The binder covered a largely helical surface of bacterial D,D-heptose 1,7-bisphosphate phosphatase, where a patch of nonpolar side chains is bordered by charged and polar ones. The binder was a 116-residue nanobody. All structures and binding effects described here were computed, and none was measured.

Target sequence: MVIRRCVFLDRDGVINVKADEGEYIHNWDEFQWIPNTIDWIRLFNALDFLVIVVTNQRGVARGKMTQANVDAIHEQMVRELAKKDAIINDVFVCPHEIGTCHCRKPQPGMIHAARDKWNIDVERSLMIGDSESDRQLASNCEMRFIQVRDGRICGKTLQHVIARLGDDCADG

Starting nanobody: QLQLVESGGGLVQAGGSLRLSCTASGSYVAIGWFRQGPGKEREFVAYIFVAVDFLYYADSVKGRFTISRDNAKNTLYLQMNSLKSEDTAVYYCAASQGYKLNPDVWGKGTRVTVSS

Predicted starting complex, target first:
Amino acid sequence: MVIRRCVFLDRDGVINVKADEGEYIHNWDEFQWIPNTIDWIRLFNALDFLVIVVTNQRGVARGKMTQANVDAIHEQMVRELAKKDAIINDVFVCPHEIGTCHCRKPQPGMIHAARDKWNIDVERSLMIGDSESDRQLASNCEMRFIQVRDGRICGKTLQHVIARLGDDCADG
Amino acid sequence: QLQLVESGGGLVQAGGSLRLSCTASGSYVAIGWFRQGPGKEREFVAYIFVAVDFLYYADSVKGRFTISRDNAKNTLYLQMNSLKSEDTAVYYCAASQGYKLNPDVWGKGTRVTVSS
């Protein structure tokens, strides 16, 4: 079994524009792309990283949408990205209420599930997100983190982080 | 279509510096350098993925070589510092029309010889 490197991506605020505070993306018509992320996914594919989405979708537990609604969004998202030569290898979703599971970010359950499914070397992997829960998730997993700001990632930051994956010095 | 013309090769002493140039006659997604030393297979040196401004270097040249572009001249540069005898090679400019590490287009190469 081949050991793989992975880029873990948040969905909201990284791949799609976030809904307003307290709101959710309920269906595909509400999904709006963050354009820069598509080219980043293509880059990660070219560098032989797995690209895996890890997302909290508390709206399911709150009755704002169904698991089927979330699945349909993700199926369409993956399909549309593939048409643009941007491949997502897997999607992990936490649909649970706060405090009722171990998979809701910043808890590591989705990372561990992905690691076990794909044989991922977490130390040579990174998390890309726009929120504190993403940063804390990366820290909890001893994984490098890159912050998305205004839908953008600094190319020099990405270069620096990728060049240092697997180093004993745990700076991000 | 897309053509790549290298220049700047030559003889240099160990510890010295040299700058290679590659002029492109078209557009590309990624561009960079490969090299082939005597009796060796061609190996990756450095690459730029243009749209994301991502620079990627082989471990053997990190910290010593710097890749850069002049967009107005559609010219790629490789600044090579702290040269070693093992850097002796023919250096090829190469480019890809997609997000991939395997180039589609190759230049004819420029020879670099590092004397000890």

Residues are numbered sequentially along each chain, not by an antibody scheme. At the start, binder F54 lay against target L43, L47, L158, Q159 and I162. Binder F49 met target L43 and A46, binder V52 met D39 and W40, and binder Y56 met L47. Binder Y99 rested on target R42 and L43 and hydrogen-bonded to D39, while the backbone of binder L55 bonded to target Q159. Each variant was compared with the parent sequence, meaning the best design up to that point.

## Variant 1: position 51

A to P at position 51 increased predicted affinity, and the swap was kept. Alanine had only grazed target D39, whereas proline settled against it and may also have stiffened the loop. Binder F49 gained contact with target R42, and binder V52 with L43. Binder Y99 gave up target L43 and its hydrogen bond to D39, and reached D85.

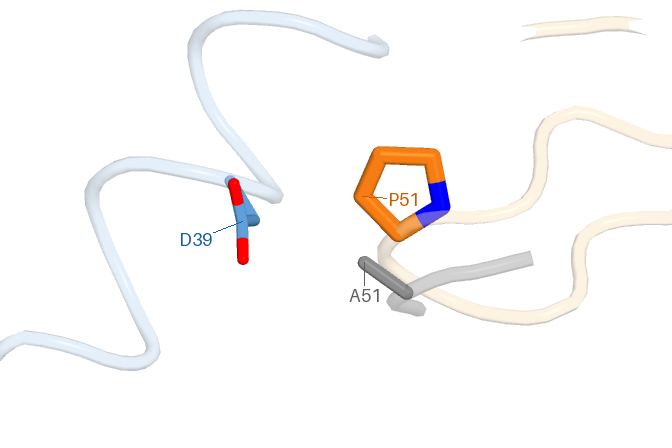
A to P at position 51, with the old side chain in gray, the new one in orange and target D39 in blue. These views use one predicted model apiece and draw its polar contacts as dashes; the description keeps to bonds found in a majority of the models.

## Variant 2: position 55

L to P at position 55 was strongly disfavored by the calculation. The leucine backbone had hydrogen-bonded to target Q159, and the variant could not be placed reliably on the target. Proline lacks an amide hydrogen and restricts the backbone, which may have disturbed the loop in this particular sequence.

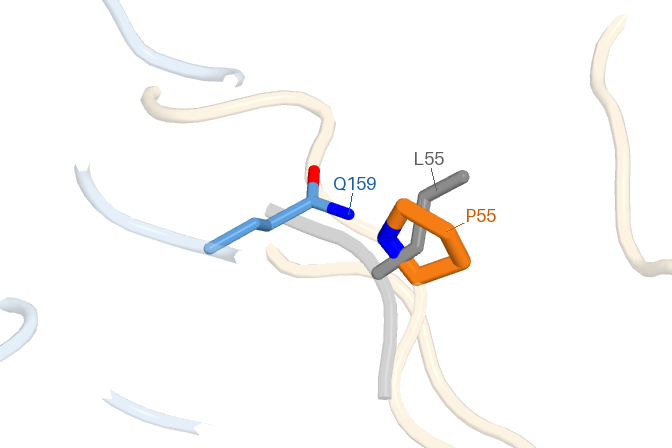
L to P at position 55 near target Q159, with the variant laid onto the parent's pose.

## Variant 3: positions 49, 99 and 100

Combining F to L at position 49, Y to F at position 99 and K to L at position 100 sharply decreased predicted affinity. Binder F49 had contacted target R42 and L43, binder Y99 had hydrogen-bonded to R42, and binder K100 had brushed A46. No dependable binding arrangement emerged, and the loss could not be assigned to any one swap.

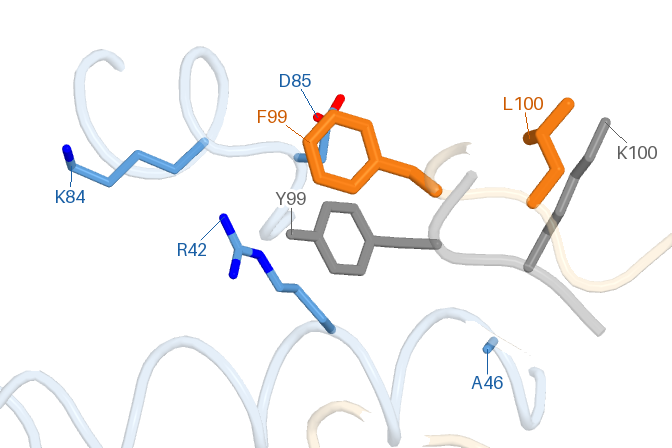
Y to F at position 99 and K to L at position 100, laid onto the parent's pose beside target R42, A46, K84 and D85.

## Variant 4: position 31

With I to V at position 31, predicted affinity was essentially unchanged. Neither residue made lasting contact with the target, and the slightly smaller side chain appeared to be tolerated. The parent sequence kept isoleucine.

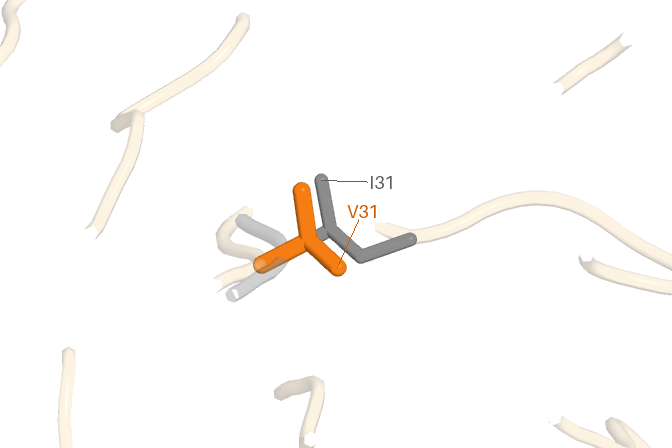
I to V at position 31, with no target residue close enough to draw.

## Variant 5: positions 53, 96 and 98

D to G at position 53, S to N at position 96 and G to K at position 98 were together heavily disfavored by the calculation. Binder D53 had only skimmed target Q159, and the other two positions had no stable contact. The variant had no reliable pose, which these contacts did not explain, although adding one glycine and removing another could have altered the loop shapes.

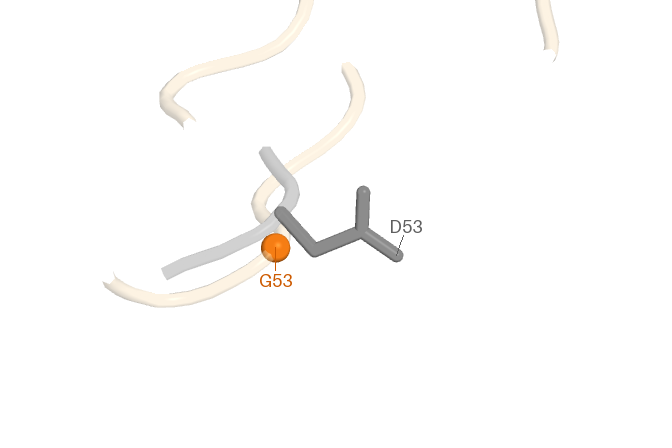
D to G at position 53, with no target residue within drawing range.

## Variant 6: position 52

V to Y at position 52 produced a large decrease in predicted affinity. Valine had nestled among target D39, W40 and L43, but the tyrosine variant gave no credible complex. The aromatic ring was probably too large for that space.

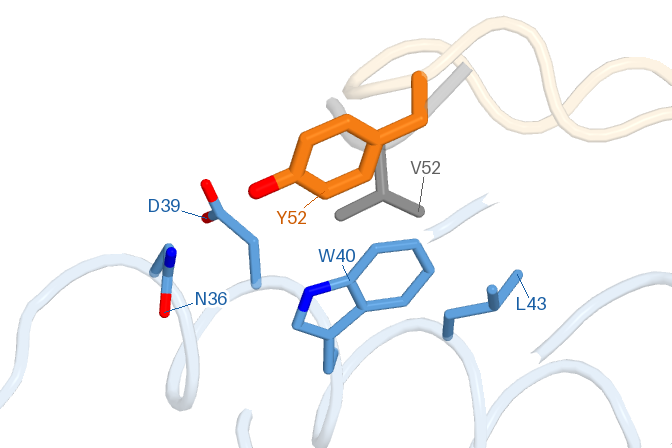
V to Y at position 52 beside target N36, D39, W40 and L43.

## Variant 7: position 52

V to M at position 52 was disfavored by the calculation. Methionine still reached target W40 and L43, but both it and binder P51 lost D39. New contacts, including those of binder F49 and Y56 with target L47, came with losses at target R42 and D85. A long, flexible chain seemed to fit less well than compact valine.

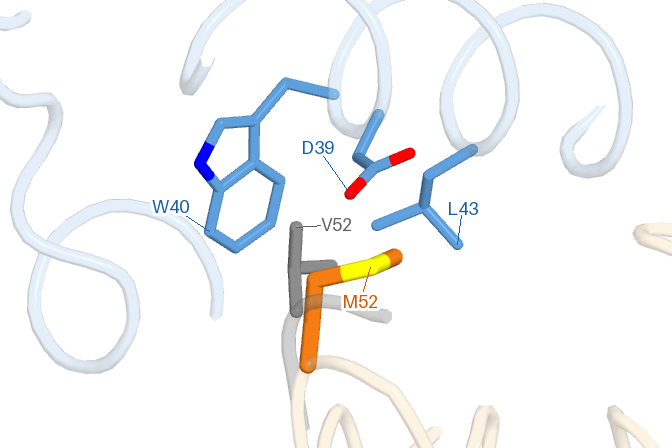
V to M at position 52 beside target D39, W40 and L43.

## Variant 8: positions 53, 96 and 102

When D to G at position 53 and S to N at position 96 were joined by N to T at position 102, predicted affinity decreased steeply. Of the original residues, only binder D53 had touched the target, lightly at Q159, and the variant's placement was uncertain. The overlap with variant 5 cast suspicion on the two shared swaps, but neither was tested alone.

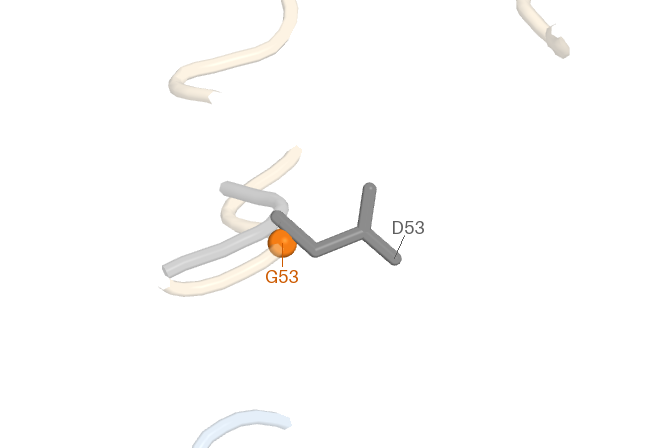
D to G at position 53, with no target residue near enough to show.

## Variant 9: position 99

Y to R at position 99 was strongly disfavored by the calculation. Tyrosine had lain against target R42 and D85 and hydrogen-bonded to R42. Arginine formed a salt bridge with D85 and a backbone hydrogen bond with R42, but no longer packed against R42. Binder F49 also lost R42, and binder V52 lost target L43. The new charge pair apparently could not replace the packing that an aromatic ring supported.

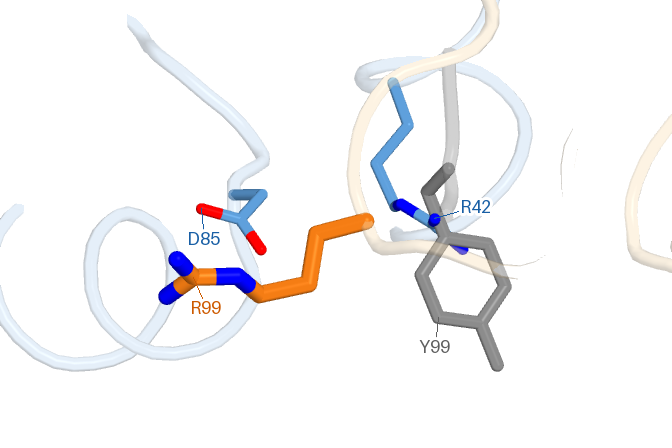
Y to R at position 99 near target R42 and D85, with the old binder laid onto the new pose.

## Variant 10: position 54

Swapping F to V at position 54 greatly decreased predicted affinity. Phenylalanine had spanned target L43, L47, Q159 and I162, linking both helical stretches of the site. With valine, no trustworthy pose was found, plausibly because the short side chain could not cover this mostly nonpolar surface.

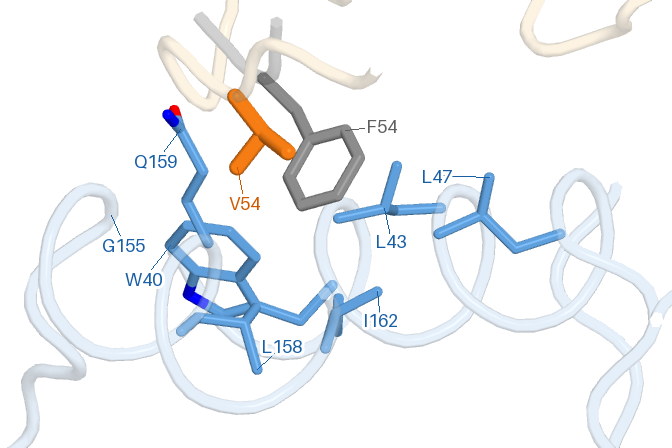
F to V at position 54 among target W40, L43, L47, G155, L158, Q159 and I162.

## Variant 11: position 101

After L to V at position 101, predicted affinity decreased. Leucine had rested on target A46 and L47, whereas valine scarcely reached A46. The nanobody shifted, bringing binder Y56 to target D167 and binder Y99 to L43, while binder F49, P51 and V52 lost target R42, D39 and L43, respectively. Leucine's extra length may have helped set the binding orientation.

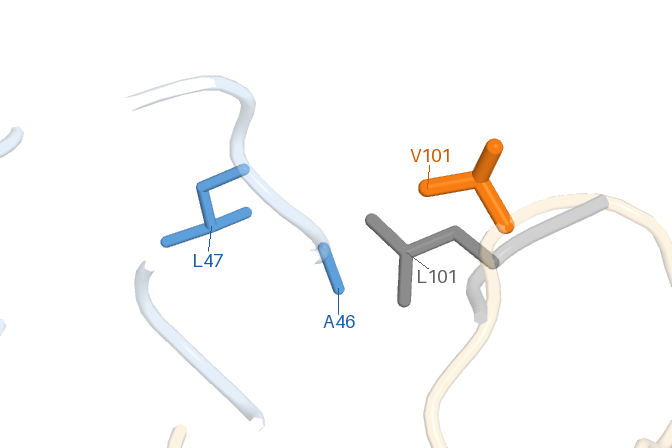
L to V at position 101 next to target A46 and L47.

## Variant 12: position 31

I to M at position 31 was disfavored by the calculation. Neither side chain engaged the target consistently, so the contacts offered no explanation. Since valine had been tolerated, the nanobody's own structure may have preferred a β-branched residue here.

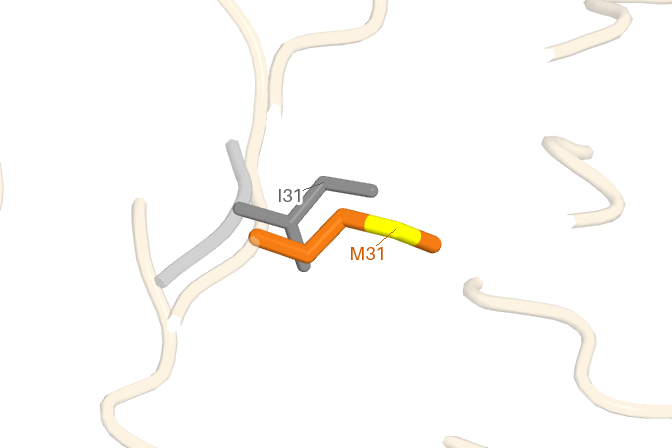
I to M at position 31, with no target residue close enough to appear.

## Variant 13: position 100

K to I at position 100 led to a steep decrease in predicted affinity. Lysine had made only glancing contact with target A46, too little to explain why the variant lacked a reliable pose. A branched, nonpolar residue may have suited the loop poorly.

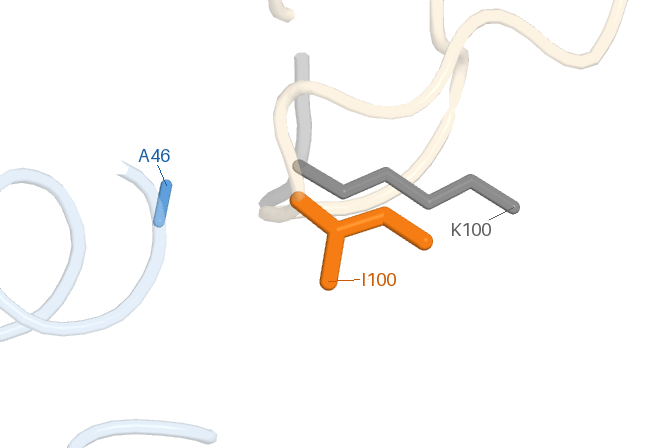
K to I at position 100 near target A46.

## Variant 14: position 52

V to W at position 52 was heavily disfavored by the calculation. Valine had fitted against target D39, W40 and L43, whereas the tryptophan variant could not be positioned with confidence. As with tyrosine, crowding was the likely cause.

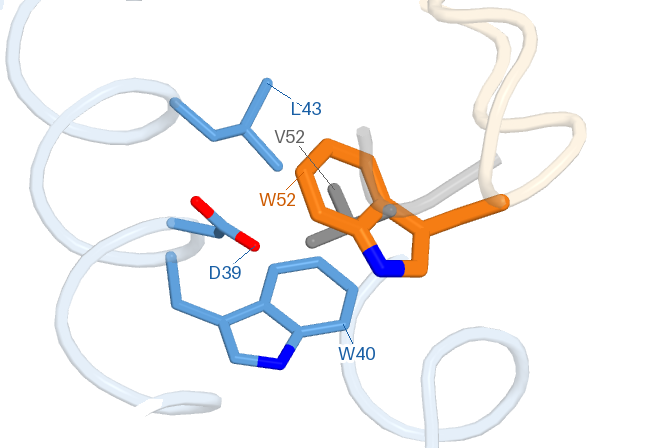
V to W at position 52 beside target D39, W40 and L43.

## Variant 15: position 51

P to S at position 51 decreased predicted affinity. Serine replaced proline's packing against target D39 with a hydrogen bond. Binder Y56 regained target L47, but the contacts that binder F49, V52 and Y99 had acquired in variant 1 disappeared. This reversal suggested that proline's shape mattered more than a polar bond to D39.

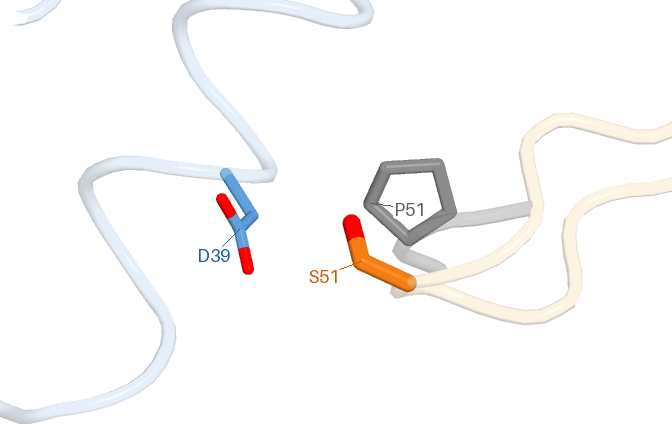
P to S at position 51 next to target D39.

## Variant 16: positions 55, 97 and 102

The combination of L to P at position 55, Q to L at position 97 and N to T at position 102 was favored by the calculation, and all three swaps entered the parent sequence. Proline leaned on target Q159 in place of the backbone hydrogen bond, while positions 97 and 102 remained without stable target contact. Binder F49 and Y56 gained target L47, and binder F54 gained W40. Binder F49, P51 and V52 lost target R42, D39 and L43, respectively.

The same proline alone had been strongly disfavored, so its effect appeared to depend on the accompanying swaps. No single one could be credited.

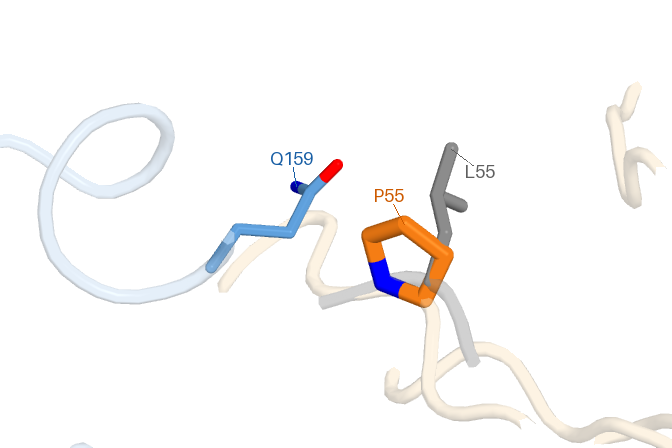
L to P at position 55 next to target Q159.

## Variant 17: position 99

With Y to W at position 99, predicted affinity increased, and the swap was carried forward. In the new parent sequence, tyrosine had lain against target D39, R42 and L43 and hydrogen-bonded to D39. Tryptophan contacted the same residues without that bond. Its broader ring probably covered L43 and the aliphatic stem of R42 more fully.

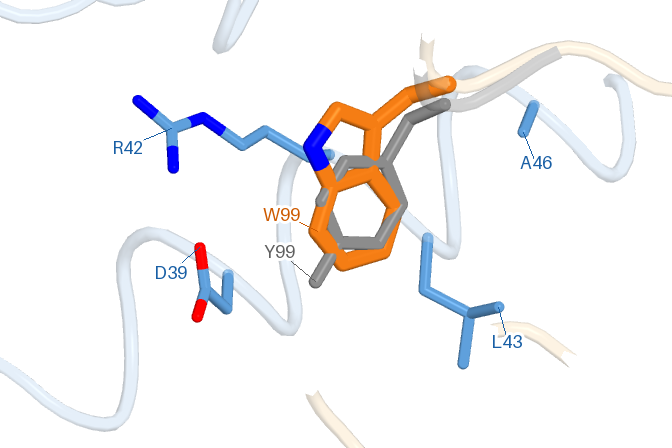
Y to W at position 99 among target D39, R42, L43 and A46.

## Variant 18: positions 28, 52 and 99

Together, Y to F at position 28, V to I at position 52 and W to Y at position 99 greatly decreased predicted affinity. Position 28 had no persistent target contact before or after. Isoleucine added target L43 to valine's contacts with D39 and W40, and tyrosine restored the hydrogen bond to D39. Given variant 17, removing tryptophan probably contributed, but the effects of the other swaps were not separated.

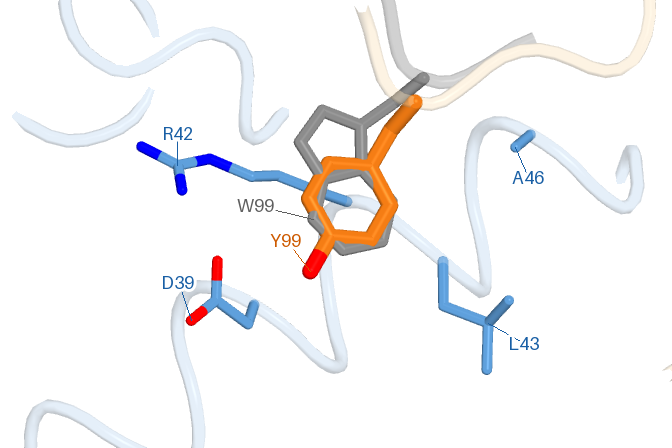
W to Y at position 99 among target D39, R42, L43 and A46.

## Final design and target preferences

Variant 17 was the best design, with predicted affinity far above that of the start. It carried A to P at position 51, L to P at position 55, Q to L at position 97, Y to W at position 99 and N to T at position 102.

Final nanobody: QLQLVESGGGLVQAGGSLRLSCTASGSYVAIGWFRQGPGKEREFVAYIFVPVDFPYYADSVKGRFTISRDNAKNTLYLQMNSLKSEDTAVYYCAASLGWKLTPDVWGKGTRVTVSS

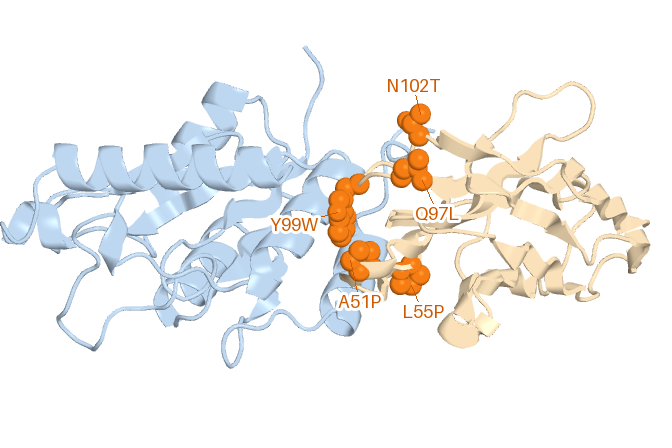
The final complex, with the target in pale blue, the binder in pale orange and the side chains that differ from the start as orange spheres.

The final interface was modelled with confidence. Binder F54 contacted target W40, L43, L158, Q159 and I162, binder F49 covered L43, A46 and L47, and binder W99 covered D39, R42 and L43. Around them, binder V52 met target D39 and W40, binder P55 met Q159, and binder Y56 met L47. Binder K62 hydrogen-bonded to the backbone of target A163.

The predictions favored aromatic coverage of the nonpolar patch around target L43 and L47, with phenylalanine at binder position 54 and tryptophan at 99. The rings at 49 and 56 shared this role but were not tested individually. Also favored were compact valine at 52, proline at 51 and leucine at 101, while proline at 55 was favored only alongside the swaps at 97 and 102. The predictions argued against bulky residues at 52, shorter ones at 54 or 101, methionine at 31 and isoleucine at 100. They also argued against trading close packing for a hydrogen bond or salt bridge at 51 or 99.